# Fitting a minibinder to a Kitasatospora anti-sigma factor antagonist

A protein surface that mixes greasy side chains with polar and charged ones poses a chemical dilemma. Covering the greasy groups is rewarding, but any polar group buried along the way loses its water and needs a new partner. Our target, an anti-sigma factor antagonist from Kitasatospora, presents such a surface to a 69-residue helical minibinder.

Target sequence: MIDDEAFTVTVYDSDAGPVLACAGDLDLDTAPQLAAALEHALAARPAVLHIDLNDVDFISSSGLNVLLHARMDSEGAGCALWLTRPSQAATHLLEITGAGKVFTVTAELPAVR

Starting binder: SIEEYVEFMRDPENLEFVRRYARRLRREVRRYAARYRASGSPRARERFEKAREHYERLRRAIEIVEAEQ

Predicted structure:
Amino acid sequence: MIDDEAFTVTVYDSDAGPVLACAGDLDLDTAPQLAAALEHALAARPAVLHIDLNDVDFISSSGLNVLLHARMDSEGAGCALWLTRPSQAATHLLEITGAGKVFTVTAELPAVR
Amino acid sequence: SIEEYVEFMRDPENLEFVRRYARRLRREVRRYAARYRASGSPRARERFEKAREHYERLRRAIEIVEAEQ
Repeated sequence: MIDDEAFTVTVYDSDAGPVLACAGDLDLDTAPQLAAALEHALAARPAVLHIDLNDVDFISSSGLNVLLHARMDSEGAGCALWLTRPSQAATHLLEITGAGKVFTVTAELPAVR
Repeated sequence: SIEEYVEFMRDPENLEFVRRYARRLRREVRRYAARYRASGSPRARERFEKAREHYERLRRAIEIVEAEQ
């Protein structure tokens, strides 16, 4: 059994709002975990929400769908959504889809407090 | 909802993003279909059906926006 490939989402507060730190593969089986975390975080209507993709080794289209829905939901909540520190795999996906014109992407994680 | 996707895609840059995303998703649907065809397993079927339904929703939304063009 390959259980050590589990996807995780860890929530932290920062100077610029909450950060959802993701690790592992974001695919059909794991995307619901991120979707649930995003729904919860957006319910608080933060001014900015960060999704940290530094430790995400793979993103399927199901994963991208979660990010797209979060982008649409954040607009309705008055929340700026930022994709931070995308891994090489995440960067590649964002490039081939043209997502840099749709998402705010940053190389820096805001300071943890 | 299809309506949310259509509104989102009225921005041309958003439309181009979703078109590229849909092409990638179509490739994944084909891969899931091949895996389901090979195994017939319930997990493979569920993955295929979910991916296909998602792709069809995006295609419908794209068609609506393109018809308005």

Nothing here has been made or tested, so all structures and binding effects are predictions. Each step makes one edit to the baseline, the best design so far. At the outset, the binder has no reliable modelled position on the target.

## Step 1: F8L

Q: What happens when Phe8, in the binder's first helix, becomes leucine?

A: F8L is expected to reduce affinity. Neither version docks convincingly, so contacts cannot explain the loss. Phe8 stays.

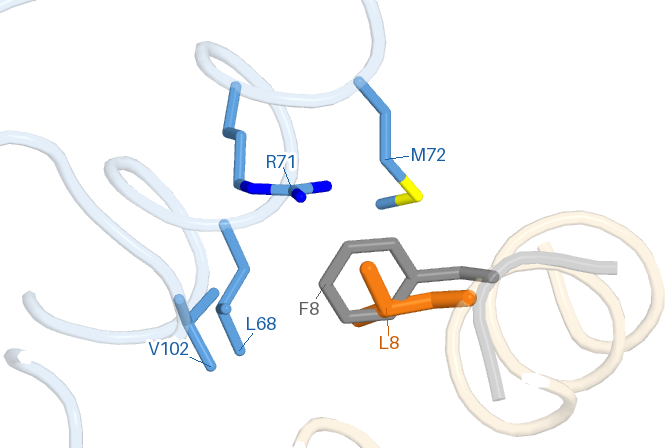
F8L near target Leu68, Arg71, Met72 and Val102, with the old side chain gray, the new one orange and target residues blue. Only one of the repeated predictions is pictured each time, with dashes for its possible hydrogen bonds; some don't hold up in repeat predictions, and the text doesn't count them.

## Step 2: R43T

Q: Does replacing Arg43 in the binder's third helix with threonine matter?

A: Predicted affinity holds about level with R43T. A positive charge goes, but placement remains uncertain and the edit is set aside.

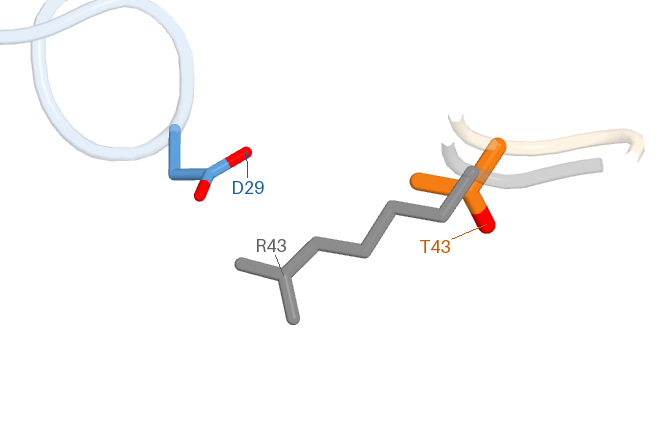
R43T beside target Asp29.

## Step 3: R20K

Q: How does lysine compare with Arg20 in the binder's second helix?

A: R20K is expected to make little difference. It preserves the charge and leaves the docking unresolved, so Arg20 remains.

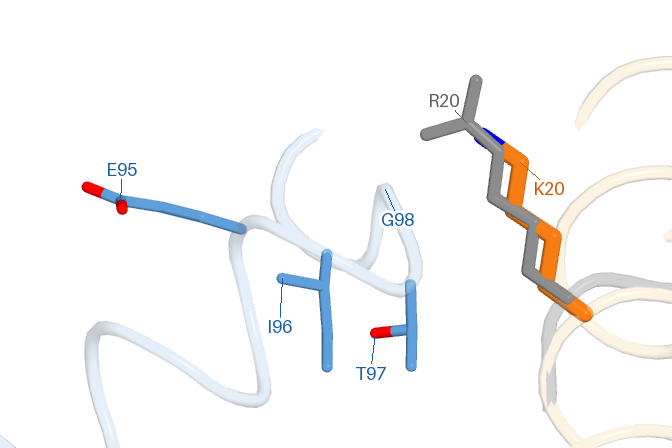
R20K with target Glu95, Ile96, Thr97 and Gly98.

## Step 4: E28T

Q: What if the binder's Glu28, also in helix two, becomes threonine?

A: We expect E28T to reduce affinity. Threonine is shorter and uncharged, but without a trustworthy pose the cause is unclear. Glu28 is retained.

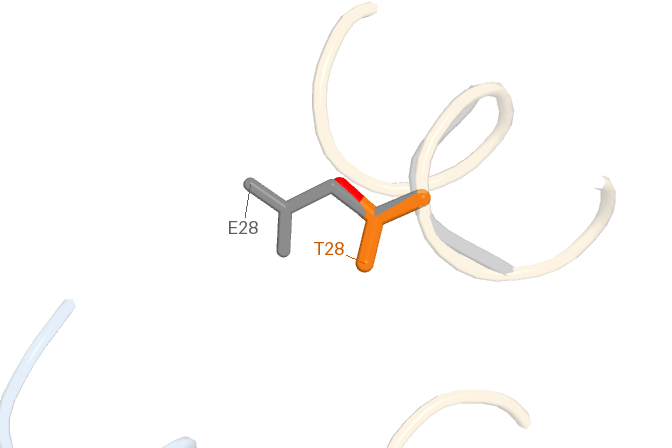
E28T, with the old binder laid onto the new pose and no target residue close enough to draw.

## Step 5: Y5T

Q: What comes of changing Tyr5 in the binder's first helix to threonine?

A: Y5T leaves expected affinity roughly unchanged. With or without the ring, the binder finds no settled position, and the starting design remains the baseline.

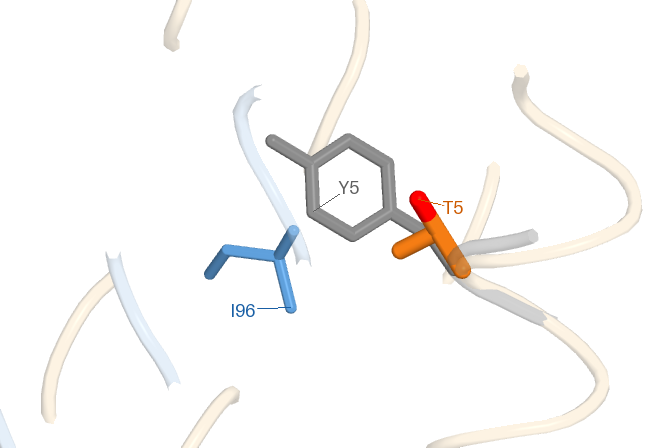
Y5T near target Ile96, with the old binder laid onto the new pose.

## Step 6: R24L

Q: How does the binder fare with leucine replacing Arg24 in helix two?

A: R24L is expected to enhance affinity greatly. A credible pose appears, with Leu24 against target Ile96. Arginine is costly to bury beside a hydrophobic side chain, so removing its charge plausibly lets the helix settle. This becomes the baseline.

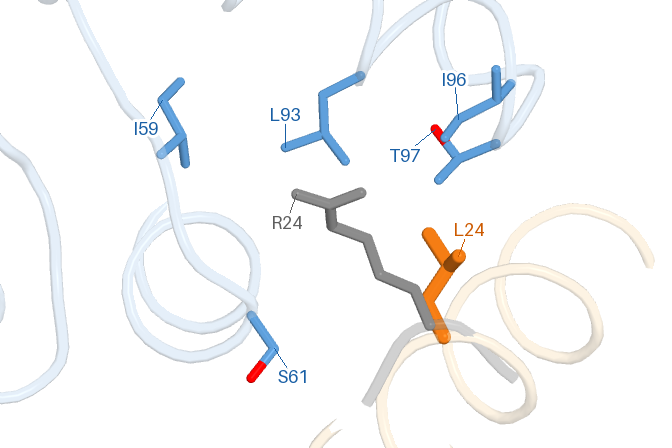
R24L among target Ile59, Ser61, Leu93, Ile96 and Thr97.

## Step 7: F8Q

Q: What does glutamine do in place of the binder's Phe8?

A: A large reduction in affinity is expected from F8Q. In the baseline, Phe8 nestles among target Leu68, Arg71, Met72 and Val102; with glutamine, the binder's placement becomes uncertain again. A polar amide probably suits this largely greasy patch poorly. The edit is dropped.

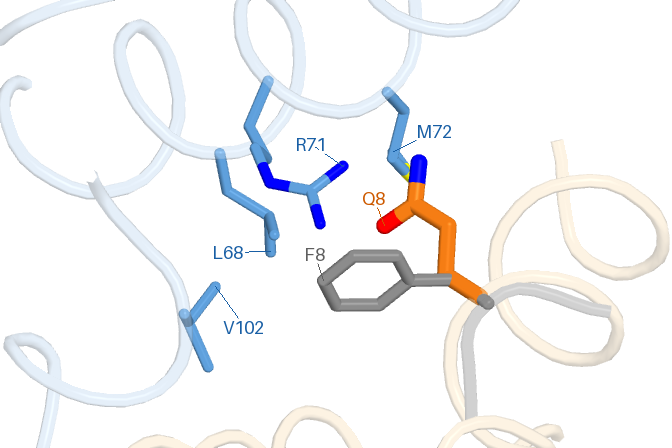
F8Q with target Leu68, Arg71, Met72 and Val102, the variant laid onto the earlier design's pose.

## Step 8: F8L

Q: How does leucine at binder position 8 fare on the current baseline?

A: Again, F8L is expected to reduce affinity. Leucine reaches target Leu68 but misses Arg71, Met72 and Val102, and binder Tyr5 loses its contact with target His69. Being hydrophobic seems insufficient without the ring's breadth. Phe8 stays.

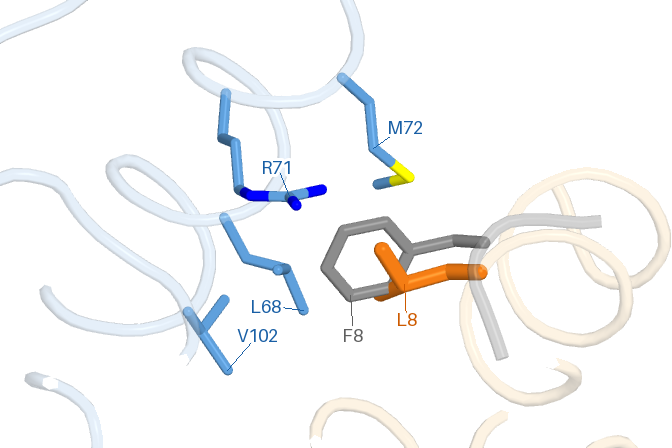
F8L beside target Leu68, Arg71, Met72 and Val102.

## Step 9: E4R

Q: What follows from reversing the charge of Glu4 in the binder's first helix?

A: E4R is expected to enhance affinity. Glu4 sits close to target Asp73, negative against negative. Arginine forms a salt bridge there and also lies against target Met72. Turning repulsion into attraction likely explains the gain, and Arg4 joins the baseline.

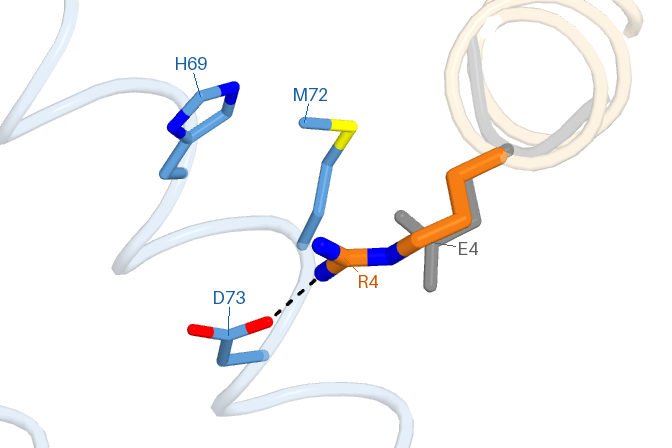
E4R with target His69, Met72 and Asp73.

## Step 10: E28D

Q: Does shortening the binder's Glu28 to aspartate change things?

A: Expected affinity is about the same with E28D. Both acids hydrogen-bond to the backbone and side chain of target Ser61, although aspartate gives up some packing against it. The shared hydrogen bonds may be what counts. Glu28 remains.

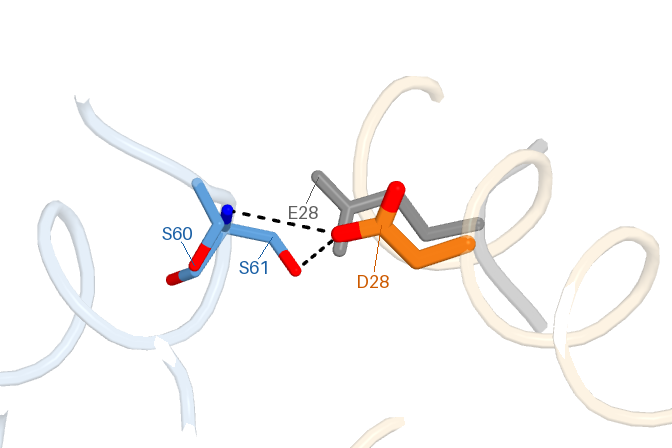
E28D beside target Ser60 and Ser61.

## Step 11: E53R

Q: What about reversing the charge of Glu53 in the binder's third helix?

A: No clear affinity change is expected for E53R. Neither side chain makes lasting contact with the target, so the new charge apparently has nothing to act on. The baseline stands.

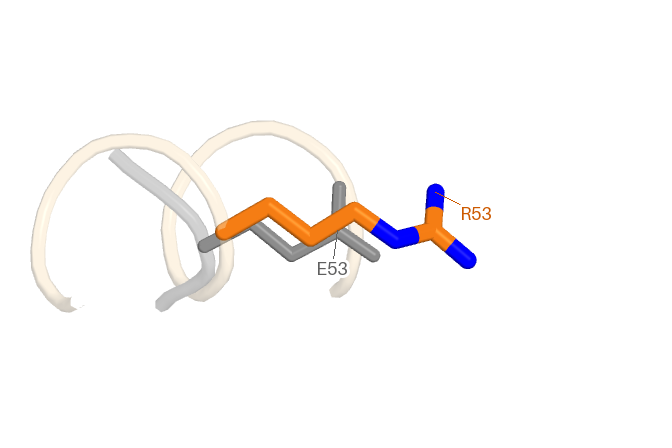
E53R, with no target residue close enough to draw.

## Step 12: L25A

Q: What happens when Leu25 in the binder's second helix shrinks to alanine?

A: We expect L25A to enhance affinity. Leucine presses against target Ser61, whereas alanine only grazes it. Binder Tyr5 also loses contact with target His69, and binder His54 loses a hydrogen bond to target Asn65. These losses do not explain the gain, though relief of crowding at Ser61 is possible. Ala25 is carried forward.

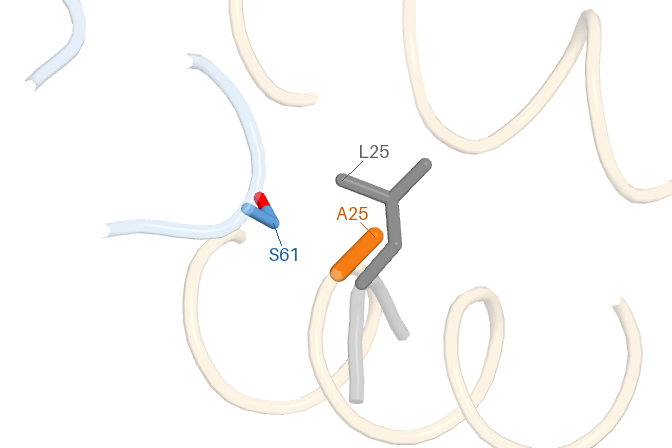
L25A next to target Ser61.

## Step 13: E13D

Q: How does aspartate compare with Glu13 in the binder's second helix?

A: E13D should leave predicted affinity essentially where it is. Either acid rests against target Lys101, suggesting some tolerance for length here. Glu13 stays.

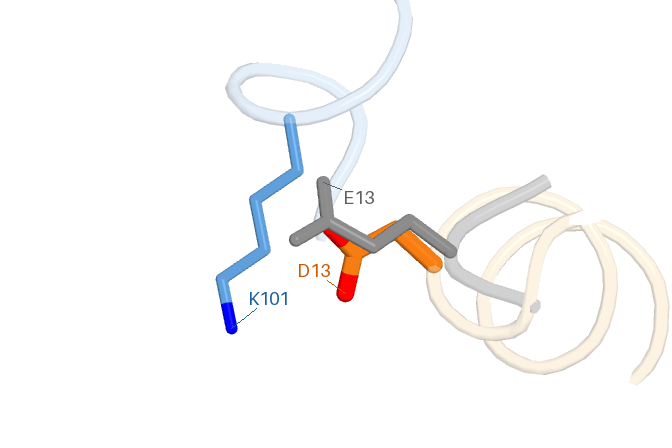
E13D beside target Lys101.

## Step 14: H54L

Q: What does leucine do in place of His54 in the binder's third helix?

A: Enhanced affinity is expected from H54L. Histidine touches target Asn65, now without its hydrogen bond, while leucine fits against both Asn65 and Ser61. A nonpolar side chain may fill this space better than a polar ring lacking a target partner. Leu54 enters the baseline.

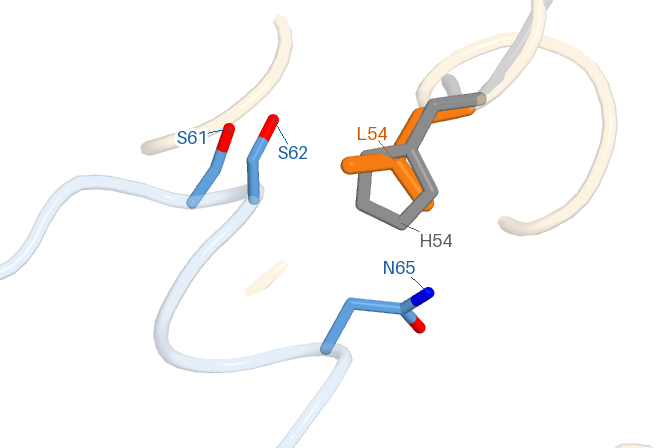
H54L with target Ser61, Ser62 and Asn65.

## Step 15: F8W

Q: How does tryptophan fare at the binder's position 8?

A: F8W is expected to reduce affinity. Tryptophan keeps phenylalanine's contacts with target Leu68, Met72 and Val102 but loses Arg71. Taken with glutamine and leucine, this suggests that the patch selects for shape as well as greasiness. Phe8 is retained.

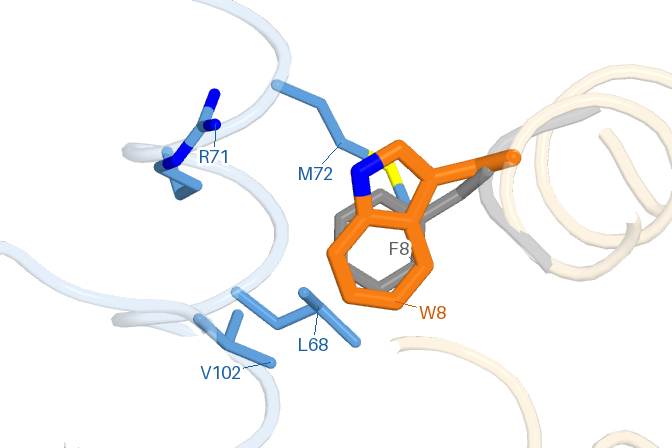
F8W among target Leu68, Arg71, Met72 and Val102.

## Step 16: Y21F

Q: What if Tyr21, in the binder's second helix, loses its hydroxyl?

A: That edit, Y21F, is expected to enhance affinity. Both rings lie against target Ser61, Leu64, Asn65 and Leu68, but tyrosine's hydrogen bonds to the Asn65 side chain and the Ser61 and Asn65 backbone disappear. Perhaps those bonds do not repay the cost of burying a hydroxyl. Phe21 is kept.

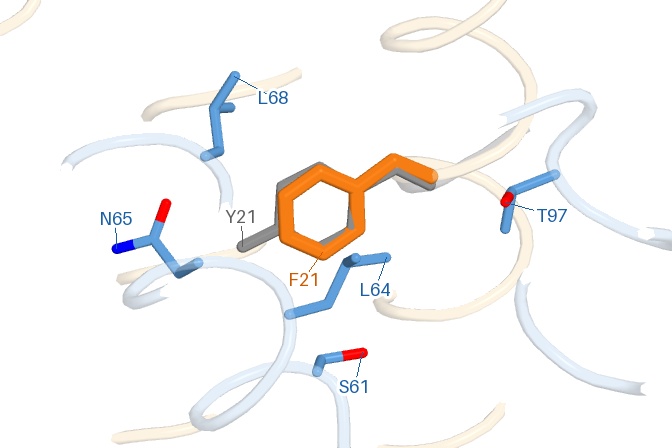
Y21F with target Ser61, Leu64, Asn65, Leu68 and Thr97.

## The resulting design

The best design overall is E4R/Y21F/R24L/L25A/H54L. It has a confidently modelled interface and is expected to bind far more tightly than the start.

Final binder: SIERYVEFMRDPENLEFVRRFARLARREVRRYAARYRASGSPRARERFEKARELYERLRRAIEIVEAEQ

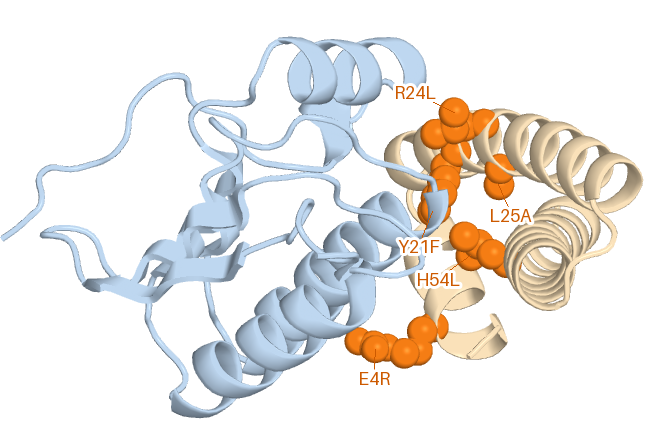
The final complex, with the target pale blue, the binder pale orange and side chains that differ from the start as orange spheres.

## What this target wants

The predictions favor an aromatic core. Binder Phe8 covers target Leu68, Arg71, Met72 and Val102, while Phe21 spans Ser61, Leu64, Asn65 and Leu68. Binder Phe17, never edited, touches target Leu64, Leu68, Thr97, Ala99, Val102 and Phe103.

Nearby, they favor leucine at binder positions 24 and 54. Leu24 makes no steady target contact in the final model, so losing arginine may matter more than touching Ile96. Position 25 does better with alanine, whose backbone ends up hydrogen-bonded to target Ser61.

Around this core, the models favor matched polar groups: binder Arg4 opposite target Asp73, and an acid at binder position 28 for target Ser61. Binder Tyr5 also hydrogen-bonds to target Asn65 and His69, and binder Arg43 and Arg47 form salt bridges with target Asp29, though no step isolates their worth in this pose.

On the binder, the predictions argue against an acid at position 4, arginine at 24, leucine at 25, and glutamine, leucine or tryptophan at 8. They also disfavor tyrosine at 21 and histidine at 54, a reminder that a side chain able to hydrogen-bond does not always earn its place.